User: Which surface of the target does this antibody Fv cover? The target is a PTS EIIA type-2 domain-containing protein from Leptotrichiaceae.

Target: MFQKEDIYLDVDAKNYIELFEKMAKVFKEKRYVKETYLKSVLEREKKYPTGFEFDGYNIGLPHTDAEHISVQKIILIRLKNEIEYREVVTNKKIPIKIFIMLLIKNGEDQTTILGKLIEIIGEKEFYRKVSEAKKVEDLKELYE

Starting design: VH: DVQLQESGPSLVKPSQTLSLTCSVTGDSVSDHRSSWIRKFPGNRLEYMGYVNPYGSTIYNPSLKSRISITRDTSKNQYYLDLNSVTTEDTATYYCANILLAYWGQGTLVTVSA VL: DIVLTQSPATLSVTPGNSVSLSCRASQSVYILLHWYQQKSHESPRLLIKYASTRLSGIPSRFRGRGRGTRFRLSINSVETEDFGMYFCQQSFLDISTFGGGTKLEIK

Structure prediction before any mutation:
Amino acid sequence: MFQKEDIYLDVDAKNYIELFEKMAKVFKEKRYVKETYLKSVLEREKKYPTGFEFDGYNIGLPHTDAEHISVQKIILIRLKNEIEYREVVTNKKIPIKIFIMLLIKNGEDQTTILGKLIEIIGEKEFYRKVSEAKKVEDLKELYE
Amino acid sequence: DVQLQESGPSLVKPSQTLSLTCSVTGDSVSDHRSSWIRKFPGNRLEYMGYVNPYGSTIYNPSLKSRISITRDTSKNQYYLDLNSVTTEDTATYYCANILLAYWGQGTLVTVSA
Amino acid sequence: DIVLTQSPATLSVTPGNSVSLSCRASQSVYILLHWYQQKSHESPRLLIKYASTRLSGIPSRFRGRGRGTRFRLSINSVETEDFGMYFCQQSFLDISTFGGGTKLEIK
């Protein structure tokens, strides 16, 4: 599901706007996204929060419409520190430090890909492994 | 702090249009999905549809061209219009927002001659 | 359309005993299944999101589990305030659907 080069640990960001700006720059340099991506994902997150609250942990799943995506990728990000985010069902503020940024290309079944991913992150063991990793190689089972 | 309240007639005649209002406080209708749900006699719940933050609508196919959901962001309200009602549209109507975390109290609408 | 089938339709239980309610989906909804309680003359109240995550303020005696097409809501040591209707709801598709409900009543 993941590729080694798409796993980022200990990213420094003060809020989700800064996180999205940093990652959009990386995605543009790698030609994963179009020029319209950053504005689109920021606007979508504001209107449709993607914070998922589970029992004892939280994960963000930022994504936007496929028209802004050039290459399909699933990007795993762990921040140095938790940031404020919004929970998708209740819109309440929740702290999140682990994000999966979804770059889903047009023509894929977006709802099925999201459903499968939500099922994976709903397992506490996934969160524990990502939280405890000291380097990307500790997560090799995710990309092999 | 999000509160929703349904208002409108409790009795509607067959073939008329059922029109309901949802008044929202503690949040903006322009910021979240705004939904209508109804509960029939016998406890069956039906998700009727929604208007999203961009003003686009999605409707239950079972209601097709009979349903219209609109909003007035200046009044912080959204509306249900259900055309050509029959006695089978008798139900308690609820407004709810976001992903159904917050519900109004519900309003019983009876369709009877 | 995703059909959610709840069973049993009615559960009669003495307070203090435990119960388990079933919800089966006609196709996988992954973990995008939620549980609601509705007492007489009240609106539905969301109890559990994502199959197993309790909302704030929901007693720990309520536990949800399952994924895919099979889900259960357990209530350990039922209290008198727990009687009412219970509905499952899927949010996998844009147009959500609800199960037919399980009535929890005093034995």
């Amino acid at each position: 599901m993941f590729q080694k080069e798409d796993i980022y640990l200990d990213v420094d960001a003060k809020n989700y706007i800064e996180l999205f700006e940093k990652m959009a720059k990386v995605f543009k340099e790698k030609r994963y996204v179009k020029e319209t991506y950053l504005k689109s994902v920021l606007e979508r997150e504001k209107k449709y929060p993607t914070g998922f609250e589970f029992d004892g942990y939280n994960i963000g799943l930022p994504h936007t419409d496929a028209e802004h995506i050039s290459v399909q990728k699933i990007i795993l990000i762990r921040l140095k520190n938790e940031i404020e985010y919004r929970e998708v069902v209740t819109n309440k503020k929740i702290p999140i430090k682990i994000f999966i940024m979804l770059l889903i290309k047009n023509g894929e079944d977006q709802t099925t890909i999201l459903g499968k991913l939500i099922e994976i992150i709903g397992e506490k063991e996934f969160y524990r492994k990502v939280s405890e990793a000291k380097k990307v190689e500790d997560l090799k089972e995710l990309y092999e | 702090d999000v509160q929703l309240q349904e208002s409108g007639p409790s009795l509607v005649k067959p073939s008329q249009t059922l029109s309901l209002t949802c008044s929202v406080t503690g949040d903006s209708v322009s910021d979240h999905r705004s939904s209508w749900i109804r509960k029939f006699p016998g406890n069956r719940l039906e998700y009727m549809g929604y208007v999203n933050p961009y003003g686009s609508t999605i409707y239950n196919p079972s209601l097709k061209s009979r349903i219209s959901i609109t909003r007035d962001t200046s009044k912080n309200q959204y509306y249900l219009d259900l055309n050509s009602v029959t006695t089978e549209d008798t139900a308690t109507y609820y407004c709810a927002n976001i992903l159904l975390a917050y519900w109004g109290q519900g309003t019983l609408v009876t369709v009877s001659a | 359309d995703i059909v959610l089938t709840q069973s049993p339709a009615t559960l009669s239980v003495t307070p203090g005993n435990s119960v388990s309610l079933s919800c089966r989906a006609s196709q996988s909804v992954y973990i995008l299944l939620h549980w609601y309680q509705q007492k007489s003359h009240e609106s539905p109240r969301l109890l559990i999101k994502y199959a197993s995550t309790r909302l704030s303020g929901i007693p720990s005696r309520f536990r949800g589990r399952g994924r895919g097409t099979r889900f259960r809501l357990s209530i350990n040591s039922v209290e008198t305030e727990d009687f009412g209707m219970y509905f499952c709801q899927q949010s996998f598709l844009d147009i959500s659907t609800f199960g037919g409900g399980t009535k929890l009543e005093i034995k």

Advisor: The heavy chain covers the target around K47 and Y48 and along V88 to N91. The light chain meets the F52 to F54 strand, E87 to V89, and a helical face from T111 to E119. Binder residues carry H: or L:, target residues have no prefix, and numbering is sequential along each chain. All structures and outcomes here are computed, not measured.

User: What does L:Y50->I do?

Advisor: Predicted binding is greatly reduced. This CDR-L2 tyrosine lies against F52, E53, F54, V88 and V89 and hydrogen-bonds to E87. The variant cannot be placed reliably, but isoleucine presumably lacks both the breadth and the hydroxyl for that job.

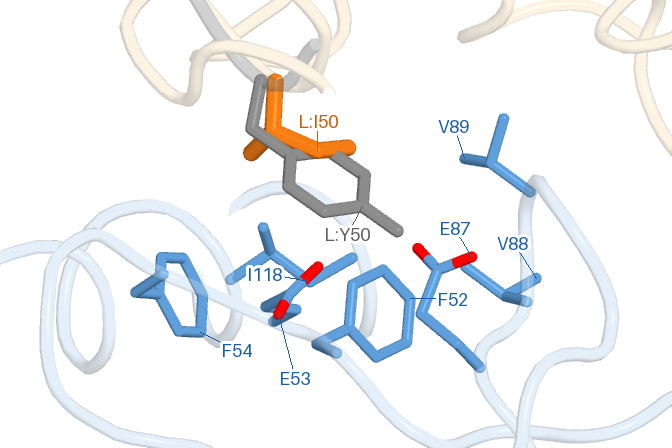
L:Y50->I near F52, F54 and E87, with the old side chain gray, the new one orange and target residues blue. Here and below, any dashes link polar atoms that lie close in one sampled model; the description keeps to bonds found in a majority of the models.

User: And H:N52->Y?

Advisor: It reduces predicted binding. In CDR-H2, tyrosine still touches Y48 but loses asparagine's hydrogen bond to it. Its bulk may also shift the interface: H:H32 leaves N91 and H:P53 leaves K47, while the H:D31 backbone bonds to N91 and L:T53 reaches D55.

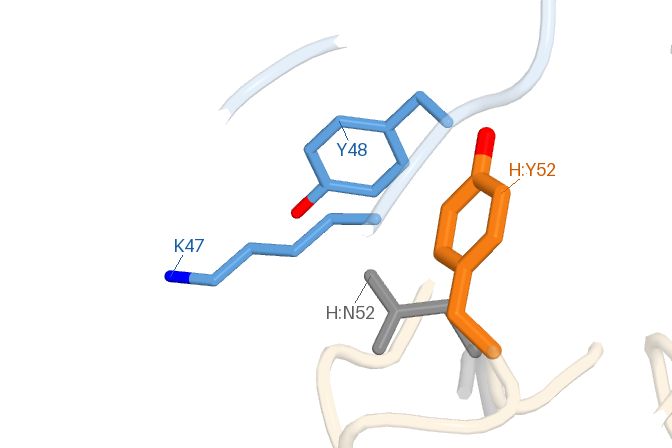
H:N52->Y beside K47 and Y48, with the old binder overlaid on the new placement.

User: How does L:Y30->L fare?

Advisor: Predicted binding is sharply reduced. The CDR-L1 tyrosine rests on G115, K116 and E119, while the variant has no dependable placement. Glycine leaves a flat patch on the helix, which probably suits a ring better than branched leucine.

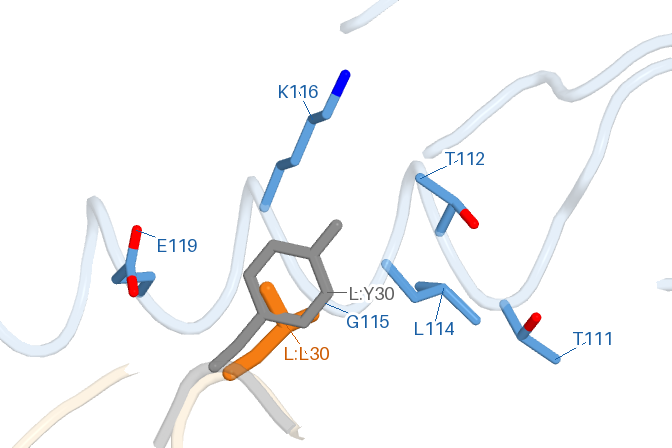
L:Y30->L overlaid on the earlier complex, near G115, K116 and E119.

User: What about H:S30->K, H:L99->T and L:Y30->K together?

Advisor: They greatly reduce predicted binding. Originally, H:S30 makes a backbone hydrogen bond with K47, H:L99 in CDR-H3 meets V88 and V89, and L:Y30 covers the helix. Lost hydrophobic contact is plausible, but the new arrangement is uncertain and no substitution can be blamed alone.

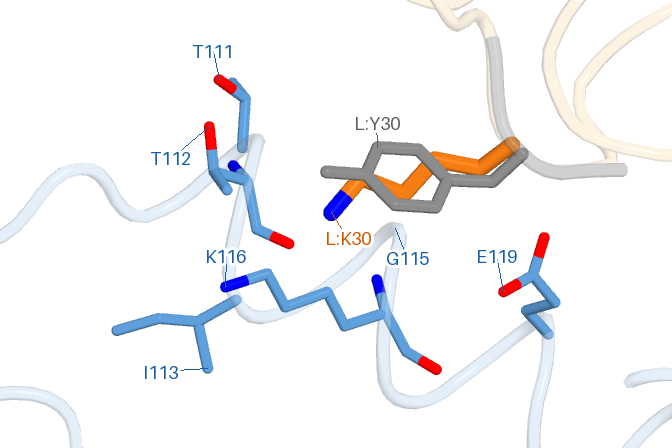
L:Y30->K overlaid on the earlier complex, beside G115, K116 and E119.

User: What happens with H:Y102->R?

Advisor: There is a large reduction in predicted binding. This CDR-H3 tyrosine leans on T90 and hydrogen-bonds to its backbone. No trustworthy complex emerges with arginine, whose flexible, charged side chain may not reproduce that fit.

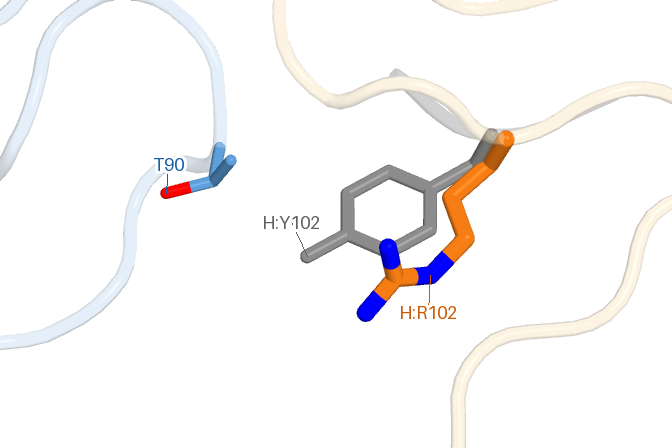
H:Y102->R overlaid on the earlier complex at T90.

User: And L:Y50->W?

Advisor: Predicted binding is much reduced. With no reliable placement, the likely reading is that an aromatic ring is not enough: tryptophan is bulkier and lacks the hydroxyl that bonds to E87.

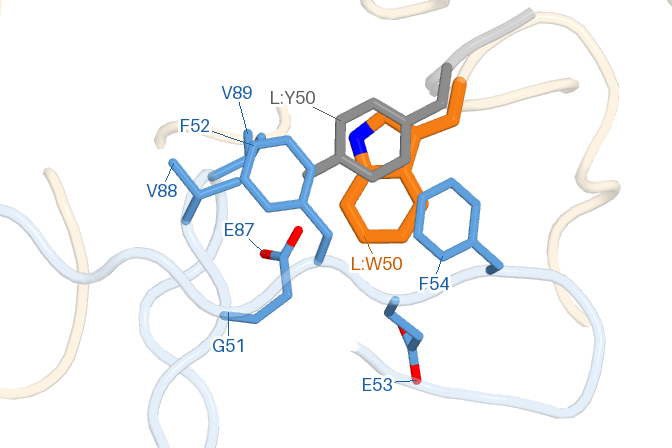
L:Y50->W among F52, F54, E87 and V89.

User: What does H:Y54->K do?

Advisor: It strongly reduces predicted binding. The CDR-H2 tyrosine spans E43, K47 and Y48, whereas lysine only grazes K47. Losing the ring's surface probably matters, and the two positive charges may repel.

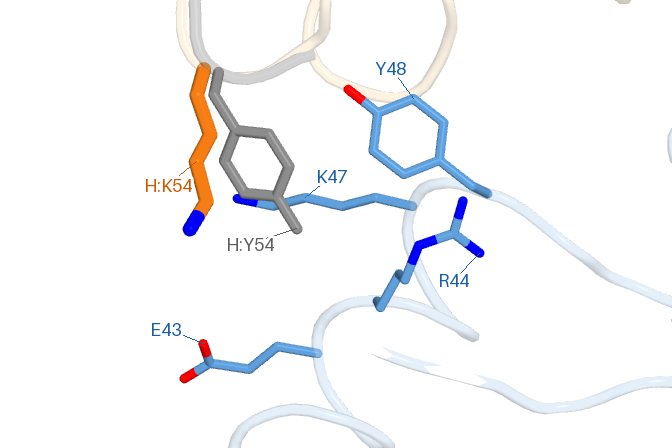
H:Y54->K near E43, K47 and Y48.

User: How about L:Y50->R?

Advisor: Predicted binding is again greatly reduced. Arginine could in principle pair with E53 or E87, yet the variant finds no convincing placement. Together with isoleucine and tryptophan, this suggests the site favors tyrosine's particular shape and hydroxyl.

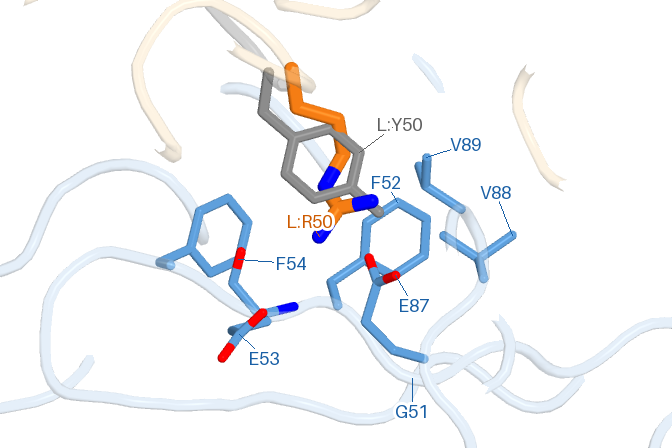
L:Y50->R overlaid on the earlier complex, near E53, F54 and E87.

User: What comes of H:H32->G, H:S56->K and L:F92->Y?

Advisor: Predicted binding is improved, and this variant replaces the start as the best design so far. In CDR-H1, H:G32 trades histidine's contact and hydrogen bond with N91 for a backbone-to-backbone bond with K47, perhaps allowed by glycine's flexibility. In CDR-L3, L:Y92 stays against T111 and adds a hydrogen bond to T112. Neither H:S56 nor H:K56 consistently touches the target, and L:Y50 loses contact with V88. All three substitutions carry forward, though their contributions cannot be separated.

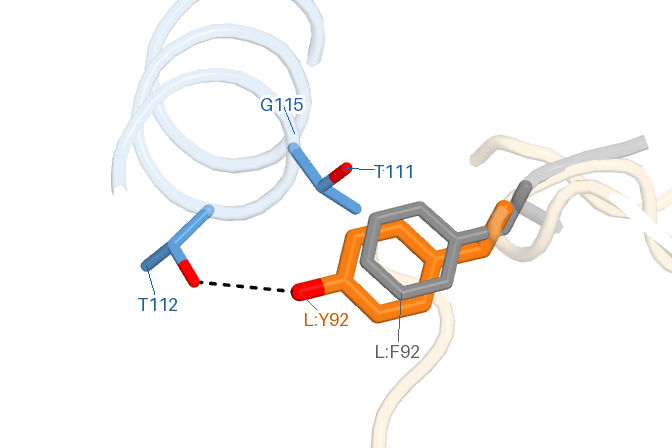
L:F92->Y beside T111, T112 and G115.

User: From there, what about H:G32->Y, L:L32->M and L:Y92->F?

Advisor: This combination greatly reduces predicted binding. H:Y32 touches and hydrogen-bonds to N91 but gives up the K47 backbone bond. L:F92 meets T111 and T112 without a hydrogen bond, while L:M32 contacts I118 as leucine does. The lost bonds may explain the result, although methionine could contribute.

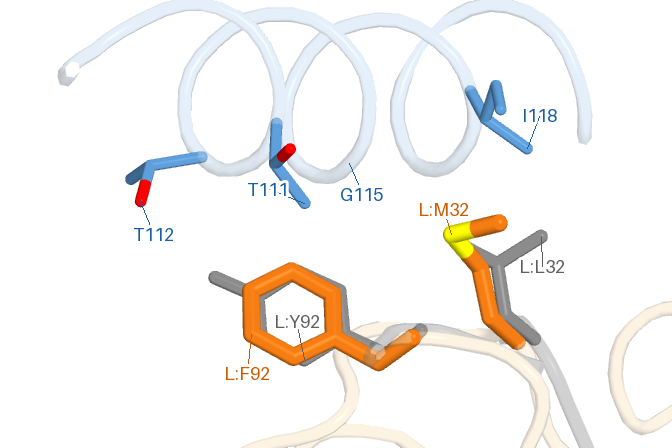
L:Y92->F and L:L32->M near T111, T112 and I118.

User: And H:D31->R?

Advisor: Predicted binding is heavily reduced. The CDR-H1 aspartate only brushes K46 and K47, so direct contacts explain little, and the variant's placement is uncertain. Arginine may be repelled by those lysines.

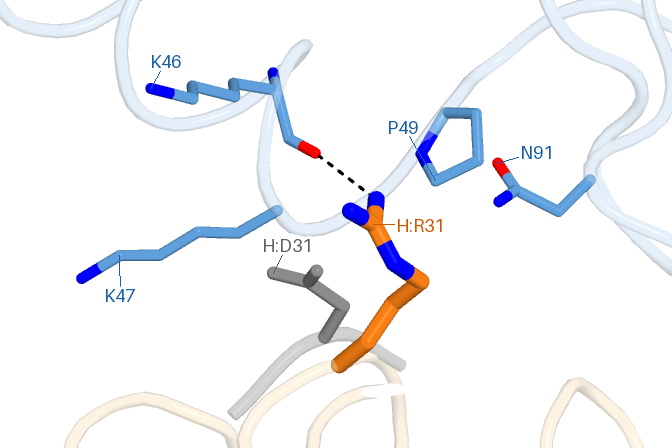
H:D31->R near K46, K47 and N91.

User: How does H:N52->D fare?

Advisor: It improves predicted binding and is kept in the best design so far. H:N52 has by this stage lost its steady contact with Y48, and aspartate restores both contact and hydrogen bond. A compact carboxylate is a good acceptor for a tyrosine hydroxyl, which may be why it suits a position where a bulky ring does not.

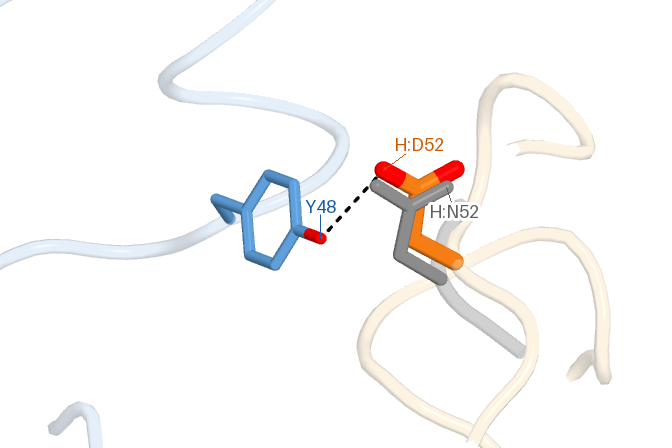
H:N52->D beside Y48.

User: What about H:Y54->F, L:Y30->R and L:L32->T?

Advisor: Predicted binding is greatly reduced. H:Y54 covers K47 and Y48, L:Y30 the helix around G115, and L:L32 the side of I118, but none of their replacements holds a lasting contact. L:Y50 also leaves F54, and framework L:R67 loses E119 and its salt bridge to E123. The binder seems to shift broadly, with no single cause identifiable.

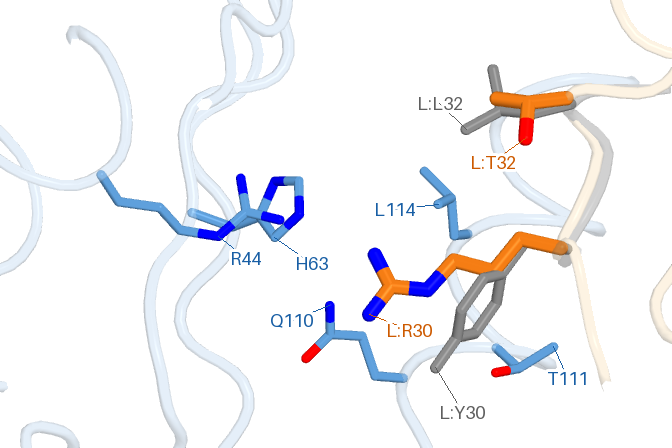
L:Y30->R and L:L32->T with R44, H63, T111 and L114, the old binder overlaid on the new placement.

User: And H:P53->W, L:K49->F and L:T53->R?

Advisor: Together they sharply reduce predicted binding. H:P53 sits against K47 and Y48, L:T53 meets F54, and framework L:K49 touches V89 and forms salt bridges with E53 and E87. The variant has no reliable bound structure. Removing those bridges or crowding the two small positions could each be responsible.

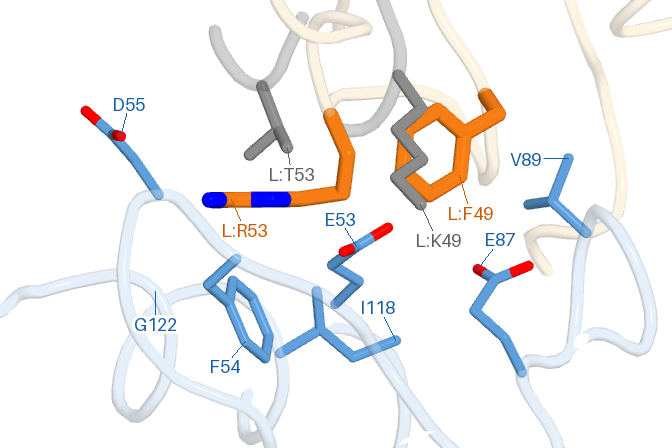
L:K49->F and L:T53->R near E53, F54 and E87.

User: What do H:S30->G, H:D31->N and L:L93->I do?

Advisor: Predicted binding is essentially unchanged, so they are not kept. H:G30 drops serine's faint contact with K47. H:N31 still skims K46 and K47, though no longer R86, and L:I93 grazes T111 as leucine does. These peripheral positions appear to tolerate modest changes.

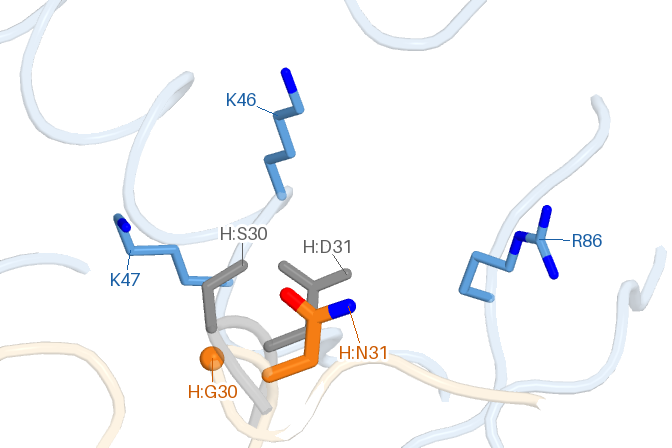
H:D31->N and H:S30->G near K46, K47 and R86.

User: Which design is best overall?

Advisor: It is the one carrying H:H32->G, H:N52->D, H:S56->K and L:F92->Y. Its predicted binding is greatly improved over the start, and its interface is modelled with confidence.

Final design: VH: DVQLQESGPSLVKPSQTLSLTCSVTGDSVSDGRSSWIRKFPGNRLEYMGYVDPYGKTIYNPSLKSRISITRDTSKNQYYLDLNSVTTEDTATYYCANILLAYWGQGTLVTVSA VL: DIVLTQSPATLSVTPGNSVSLSCRASQSVYILLHWYQQKSHESPRLLIKYASTRLSGIPSRFRGRGRGTRFRLSINSVETEDFGMYFCQQSYLDISTFGGGTKLEIK

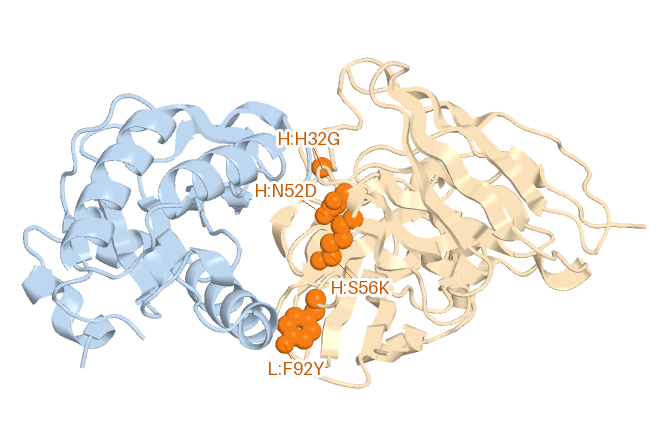
The final complex, with the target pale blue, the binder pale orange and side chains that differ from the start as orange spheres.

User: What does this target want from a binder?

Advisor: The predictions favor keeping four tyrosines: L:Y50 against F52 and F54, L:Y30 over G115, H:Y54 on K47 and Y48, and H:Y102 at T90. They also favor a small acceptor, H:D52, facing Y48. Flexible H:G32 at the K47 backbone and hydroxyl-bearing L:Y92 at T112 are favored as part of a group with H:K56.

The modelled interface also uses hydrophobic H:L99 at V88 and V89 and L:L32 at I118, plus positive L:K49 at E53 and E87 and L:R67 at E119 and E123, though no variant isolates these. The predictions disfavor replacing the four tyrosines, putting a bulky ring in place of H:D52, and bringing positive charge toward K46 and K47 from H:D31 or H:Y54.